User: The target is a copper-binding protein from Betaproteobacteria.

Target sequence: MKSLLSALAAASLVLAFPAHSAEELSEGTVRKIDAPAQRVMVQHGPIKNLGMGPMTMMFKAKDAAMLKTIKEGDKVRFRVEDIGGEYTITRIEAAK

Starting nanobody, numbered sequentially along the chain: EVQLVESGGGLVQAGGSLRLSCVASGITLSNRQVAWYRQPPGNERDWVATIWGDLTSYADSVKGRFTVSRDNAKNTLYLQMNSLEPEDTATYYCWDFRSRIWGQGTLVTVSS

This is the structural model for those sequences.
């Protein structure tokens, strides 16, 4: 009986894992890249995870390699998080 | 309480210059991303210029004519507008991206 309850608890943890892997992405157009500062300006649509409406703003890129995968004018899908008081892009990819 | 208060708007002839100010209270503007936006009559708010630390960026329509700057001692954001055109007529707002606070706006009217 106790081993069956332990198995059910483990299954619950597995179910929680898939929910955390599906990040909501926002959409936008790259307007300016400042690679030395690790910053990118995006004219974006709504950012639901931050409760932010459409606007154009600069974000910090979490790592410099992200900025090498995009160019000005690209349409992108991206994830932004509030990290240490800075809005930081943690994932960015070209939209097609 | 966070407040942003714009001033310096007015009527100016085309080709003229104007400097807008945005005084902040309740936040410190140094090391924050702050911006100027403008809302032409009957239109949506449009991005004008952004400053974040020492980095500045401008909309294409104002590049070379407008300069955004910040005086940290006065906790004030500035927009220097030169070579003004009638298309620059709008209410100008400052915006703090962190607190998501707008100022009340200052009206700029550029006559030909």
């Amino acid at each position: 009986m106790k081993s069956l309850l332990s198995a059910l608890a483990a299954a619950s943890l597995v179910l929680a894992f898939p929910a955390h892997s599906a990040e909501e992405l926002s959409e936008g157009t790259v307007r300016k890249i400042d690679a030395p500062a690790q910053r990118v300006m995006v004219q974006h649509g709504p950012i639901k995870n931050l409760g932010m409406g459409p606007m154009t703003m600069m974000f910090k890129a979490k790592d410099a390699a992200m900025l090498k995968t995009i160019k000005e004018g690209d349409k992108v899908r991206f994830r932004v998080e509030d990290i240490g008081g800075e809005y930081t892009i943690t994932r960015i990819e070209a939209a097609k | 309480e966070v407040q942003l208060v714009e001033s310096g708007g007015g009527l100016v002839q085309a080709g003229g210059s104007l400097r807008l100010s945005c005084v902040a209270s309740g936040i410190t503007l140094s090391n924050r991303q702050v911006a100027w936006y403008r809302q032409p009559p009957g239109n949506e708010r449009d991005w004008v210029a952004t400053i974040w630390g020492d980095l500045t960026s401008y909309a294409d329509s104002v590049k070379g004519r407008f300069t955004v700057s910040r005086d940290n001692a006065k906790n004030t954001l500035y927009l220097q507008m030169n070579s003004l055109e009638p298309e620059d007529t709008a209410t100008y707002y400052c915006w703090d991206f962190r607190s998501r606070i707008w100022g009340q706006g200052t009206l700029v009217t550029v006559s030909s």

Expert: All structures and binding effects discussed here are predictions, and none has been measured.

User: The first design combines R98I and R100V in the binder's CDR3. Arg98 forms a salt bridge with target Asp82 and touches Gly85. Arg100 hydrogen-bonds to target Tyr87 and the Leu50 and Gly51 backbone, and rests against Leu50 and Met52. Verdict?

Expert: Predicted to be detrimental, so the starting nanobody remains the parent. No reliable binding arrangement emerges. Nonpolar side chains cannot reproduce those polar bonds, a likely cause, though neither replacement can be blamed individually.

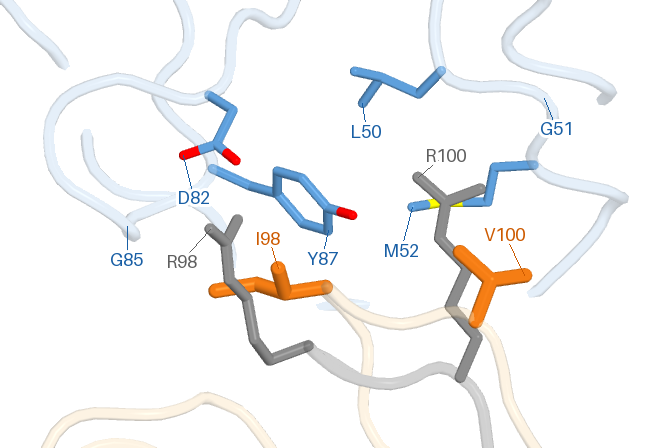
R98I and R100V near target Leu50, Asp82 and Tyr87, with old side chains gray, new ones orange and target residues blue. Dashes in these pictures mark polar contacts in a single prediction; some don't hold up in repeat predictions, and the text doesn't count them.

User: Binder Leu55, in CDR2, lies against target Asp34 and Arg39. What happens to binding with L55R?

Expert: It probably deteriorates, and the parent stays. The binder's placement becomes uncertain, perhaps because the new positive charge is repelled by target Arg39.

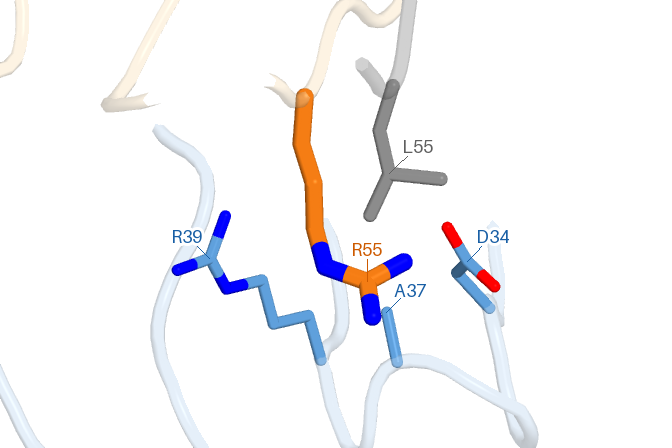
L55R near target Asp34, Ala37 and Arg39.

User: What do L55S and R100G, replacing that same leucine and CDR3 arginine, do to affinity?

Expert: Nothing meaningful; predicted affinity holds steady, and the parent is unchanged. Ser55 hydrogen-bonds to target Asp34 and Arg39 and touches Met58, and binder Thr50 reaches target Met41. Gly100 makes no lasting contact. Gains and losses may cancel.

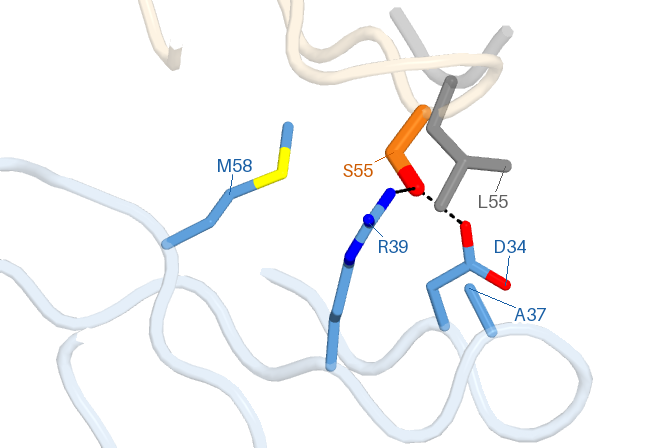
L55S near target Asp34, Arg39 and Met58.

User: Could R100K, replacing the arginine beside target Leu50, Gly51, Met52 and Tyr87, cost the binder some grip?

Expert: No, the predicted grip tightens greatly, and this becomes the parent. Lys100 forms a salt bridge with target Asp82 and leans on Tyr87. The binder shifts: its Ser57 gains a hydrogen bond to the target's Thr56 backbone, its Trp47 trades target Met41 for Met55, and its Trp52 loses a backbone bond to target Arg39. Lysine's compact charged tip may suit Asp82 better, favoring this new seating.

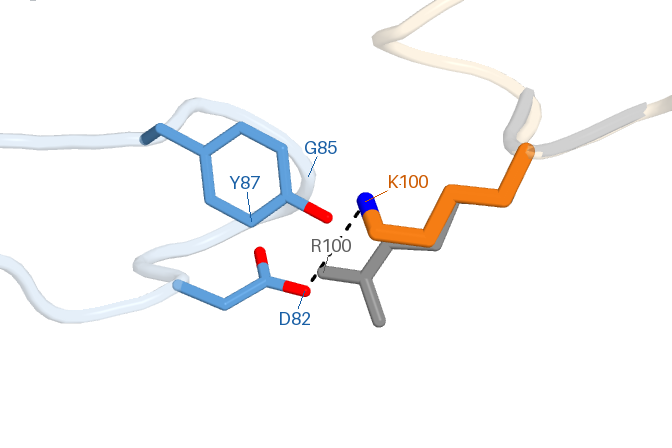
R100K near target Asp82, Gly85 and Tyr87, with the old binder laid onto the new pose.

User: Binder Leu55 now rests on target Lys32, Met41 and Met58. Does L55Q push affinity up or down?

Expert: Sharply down in the prediction, so Leu55 stays. No dependable complex is found. A polar amide is probably a poor partner for the methionines and the hydrocarbon stem of the lysine.

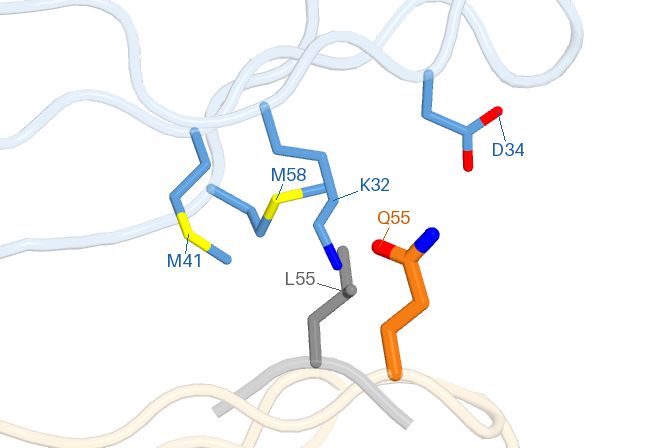
L55Q near target Lys32, Met41 and Met58.

User: The next design pairs L55F, at that leucine, with S57Y, at the CDR2 serine that touches target Thr56 and bonds to its backbone. Does it improve recognition?

Expert: No, predicted recognition worsens, and the parent stands. The binder moves, leaving Phe55 against target Ala37. Tyr57 gives up Thr56 to hydrogen-bond with target Asp34 and touch Met41 and Met58. The added bulk may force the move, but the two effects cannot be separated.

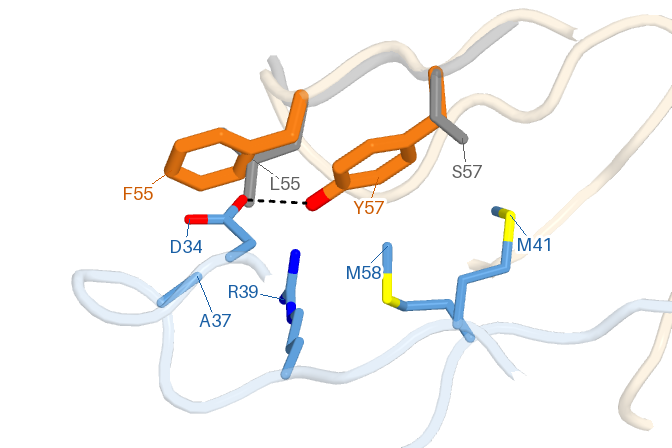
L55F and S57Y near target Asp34, Ala37, Met41 and Met58, with the old binder laid onto the new pose.

User: Binder Lys100 pairs with target Asp82 and lies along Tyr87. Verdict on K100H?

Expert: Strongly detrimental, by prediction, so lysine stays. His100 hydrogen-bonds to both residues, but the salt bridge is gone. Histidine is shorter and mostly uncharged at neutral pH, which probably makes it a weaker partner for the aspartate.

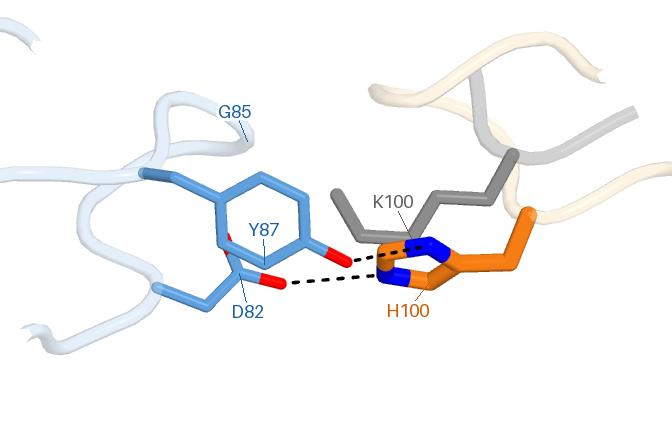
K100H near target Asp82, Gly85 and Tyr87.

User: In CDR2, Trp52 contacts target Arg39 and Met58, while Leu55 contacts target Lys32, Met41 and Met58. What happens with W52D plus L55H?

Expert: Binding probably deteriorates severely, and neither is kept. The binder has no convincing placement. Making both positions more polar plausibly strips nonpolar cover from the methionines, although each replacement's share is unknown.

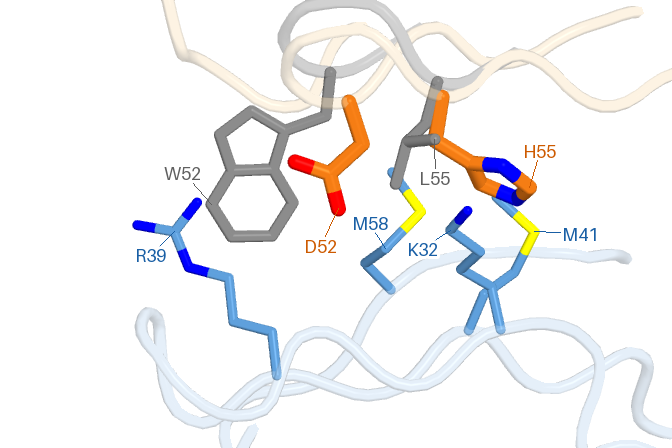
W52D and L55H near target Lys32, Arg39, Met41 and Met58, with the variant laid onto the parent's pose.

User: What does W52Y, at that same tryptophan, do to affinity?

Expert: It raises predicted affinity, making this the parent. Tyr52 keeps both target contacts and adds a hydrogen bond to Arg39. Binder Lys100 also gains a bond to the target's Gly85 backbone, while binder Leu55 leaves Met58. The smaller ring may fit better while still offering a nonpolar face.

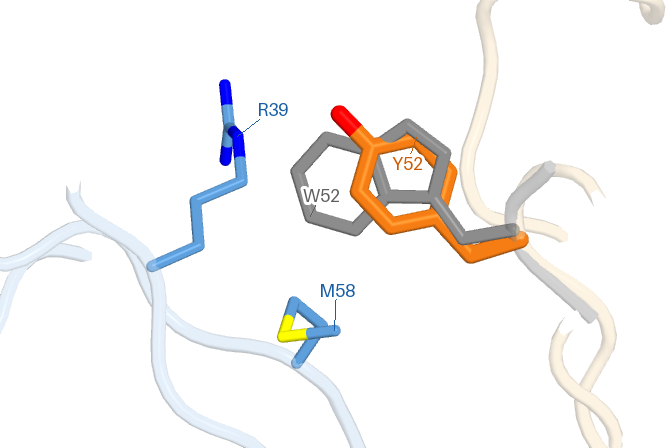
W52Y near target Arg39 and Met58.

User: Could Y52N, replacing the tyrosine that bonds to target Arg39 and covers Met58, cost some grip?

Expert: Yes, the modelled grip loosens greatly, so Tyr52 stays. Asn52 touches only Met58. A small polar amide probably offers the methionine too little hydrophobic surface.

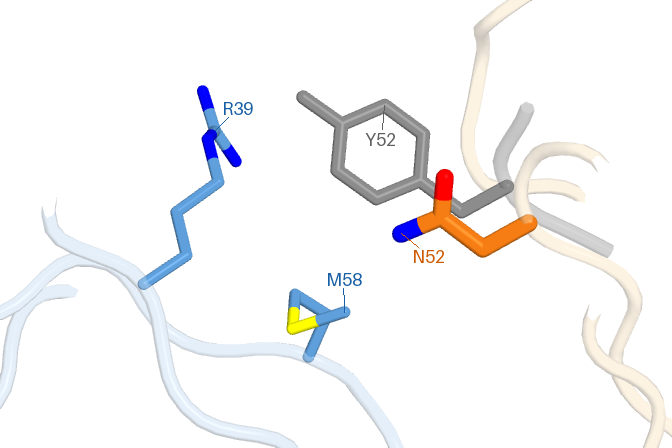
Y52N near target Arg39 and Met58.

User: Binder Asn31, in CDR1, has no persistent target contact. Does N31R push affinity up or down?

Expert: Neither direction, the prediction suggests, and the parent is retained. Arg31 also makes no lasting contact, so this position seems to lie outside the interface.

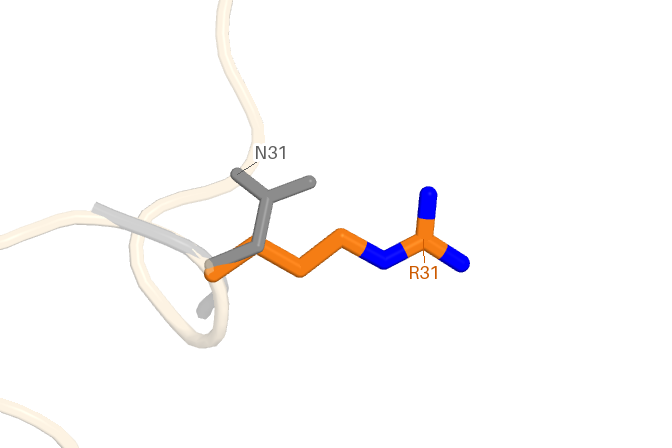
N31R, with no target residue close enough to be drawn.

User: Binder Leu55 touches target Lys32 and Met41, and binder Ser57 bonds to the target's Thr56 backbone. Do L55G and S57A together improve recognition?

Expert: No, predicted recognition worsens greatly, and both are dropped. Gly55 loses steady contact, and Ala57 touches target Met41 instead of Thr56. The binder shifts, and its Tyr52 loses the bond to Arg39. Removing the leucine's bulk, the serine's hydroxyl or both could be responsible.

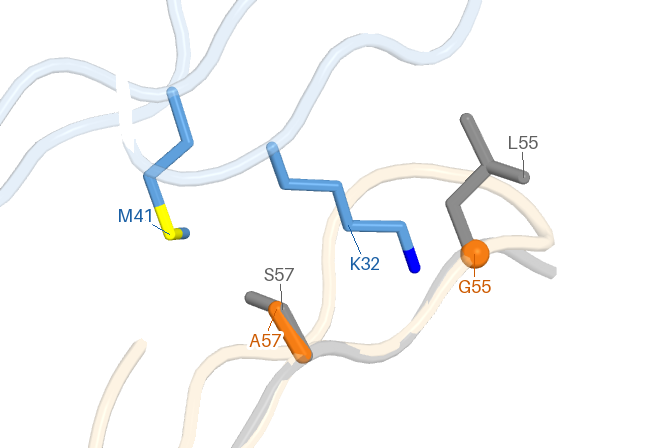
L55G and S57A near target Lys32 and Met41, with the old binder laid onto the new pose.

User: Back to binder Tyr52, against target Arg39 and Met58. Verdict on Y52V?

Expert: Predicted to be neutral, so the parent keeps tyrosine. Val52 touches only Met58, just as asparagine does, so the contacts alone don't explain their difference. Nonpolar character beside the methionine may matter more than the bond to Arg39.

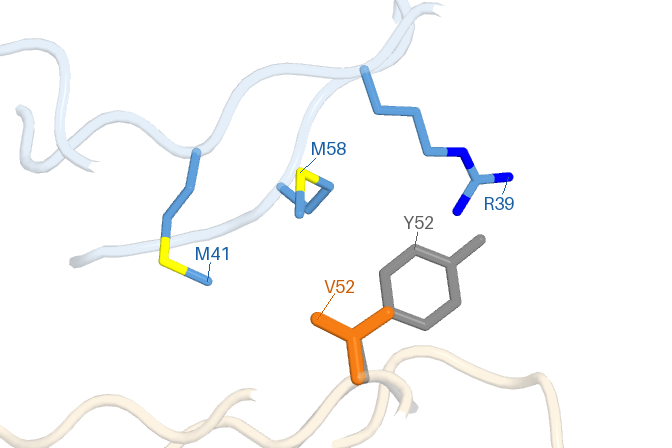
Y52V near target Arg39, Met41 and Met58.

User: What happens to binding with Y52W at that tyrosine, plus S57L at the serine bonded to target Thr56?

Expert: It probably deteriorates sharply, leaving the parent in place. Trp52 touches target Arg39 and Met58 without the hydrogen bond, Leu57 leaves Thr56 for Met58, and the binder shifts. The earlier comparison favors tyrosine over tryptophan by a smaller margin, so Leu57 plausibly adds to the loss.

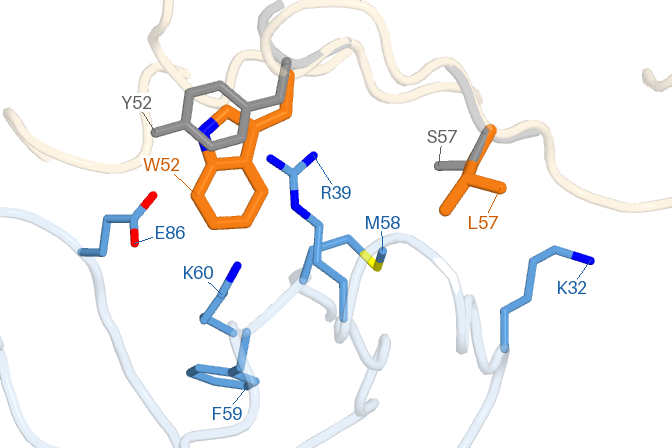
Y52W and S57L near target Arg39 and Met58, with the old binder laid onto the new pose.

User: Binder Leu55 meets target Lys32 and Met41, and Phe97, in CDR3, meets target Met55, Met57 and Tyr87. What do L55F and F97A do to affinity?

Expert: They raise it in the prediction, and both enter the parent. Phe55 keeps the leucine's partners and adds target Met58. Ala97 only grazes target Gly85 and Tyr87, while binder Trp95 gains contact with Tyr87. The new ring may cover the methionines better, or alanine may relieve crowding; neither is isolated. L55F fares differently alongside S57Y, so context appears to matter.

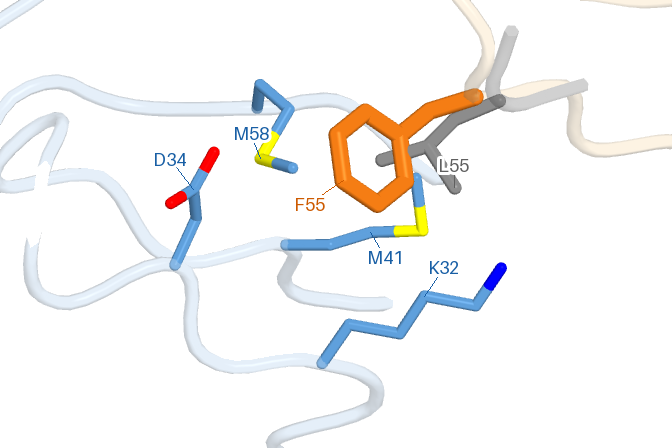
L55F near target Lys32, Met41 and Met58.

User: Binder Thr50, in CDR2, hydrogen-bonds to the target's Thr56 backbone. Could T50S cost some grip?

Expert: Yes, the predicted grip loosens, so threonine stays. Ser50 makes the same bond, leaving the loss unexplained by contacts. Threonine's methyl group may help hold the hydroxyl in position.

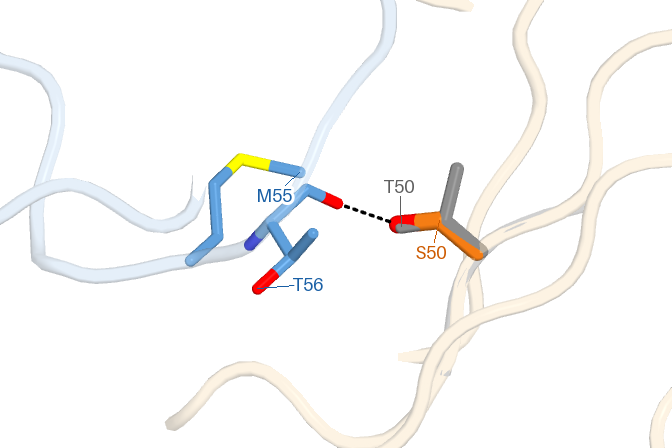
T50S near target Met55 and Thr56.

User: Binder Ser57 also bonds to that backbone. Does S57K push affinity up or down?

Expert: Down, as modelled, and the parent is unchanged. Lys57 touches target Met41 and Thr56 but loses the hydrogen bond, and binder Arg98 gains contact with target Glu86. A short hydroxyl side chain probably reaches the backbone in a way lysine cannot.

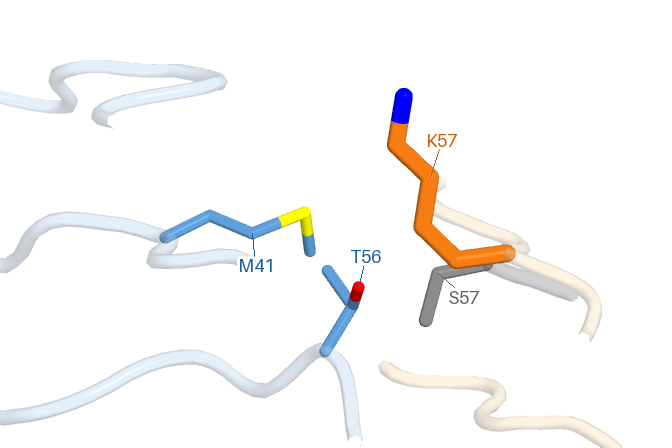
S57K near target Met41 and Thr56.

User: Binder Lys100 engages target Asp82, Tyr87 and the Gly85 backbone. Does K100I improve recognition?

Expert: No, predicted recognition is far worse, so lysine remains. Ile100 merely brushes target Leu50 and Tyr87. Binder Trp95 swaps target Tyr87 for Met55, and binder Tyr52 stops resting against Arg39. Losing the salt bridge and backbone bond is the likely cause.

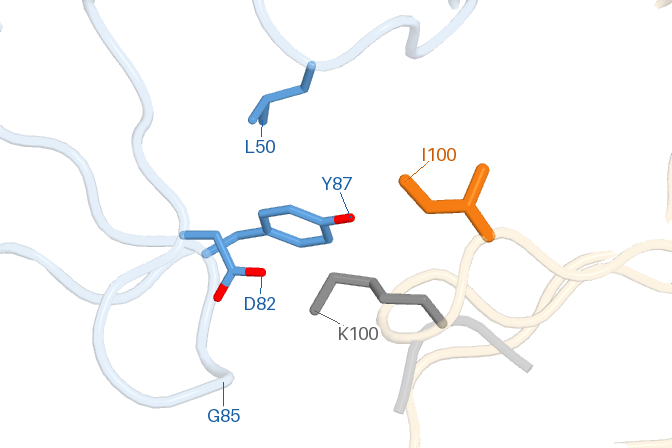
K100I near target Leu50, Asp82, Gly85 and Tyr87.

User: Which design is best overall, and what does this target want from a binder?

Expert: The best carries W52Y, L55F, F97A and R100K. It has a confidently modelled interface and is predicted to bind far better than the start.

Final sequence: EVQLVESGGGLVQAGGSLRLSCVASGITLSNRQVAWYRQPPGNERDWVATIYGDFTSYADSVKGRFTVSRDNAKNTLYLQMNSLEPEDTATYYCWDARSKIWGQGTLVTVSS

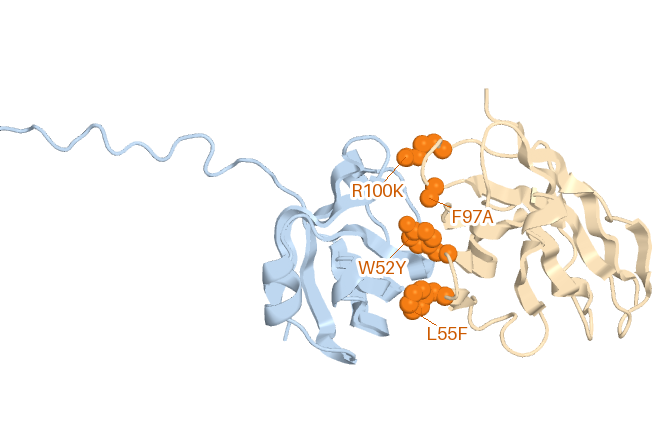
The final complex, with the target pale blue, the binder pale orange and side chains that differ from the start as orange spheres.

The predictions most clearly favor lysine at binder position 100, where it pairs with target Asp82, bonds to the Gly85 backbone and lies along Tyr87. Arginine, histidine and isoleucine all do much worse.

Over the target's Met41 and Met58, they favor largely nonpolar CDR2 side chains: tyrosine or valine at 52, and leucine at 55 or, together with Ala97, phenylalanine. At the target's Thr56 backbone, they favor the small hydrogen-bonding side chains of binder Thr50 and Ser57.

Binder Gln33 against target Met57 and Met58, Trp47 against Met55 and Thr56, Trp95 against Tyr87 and Arg98 against Gly85 complete the modelled interface, though none is varied alone.

The predictions argue against asparagine at 52, glutamine or arginine at 55, trimming Thr50 to serine, and replacements that give up Ser57's backbone bond or Lys100's salt bridge.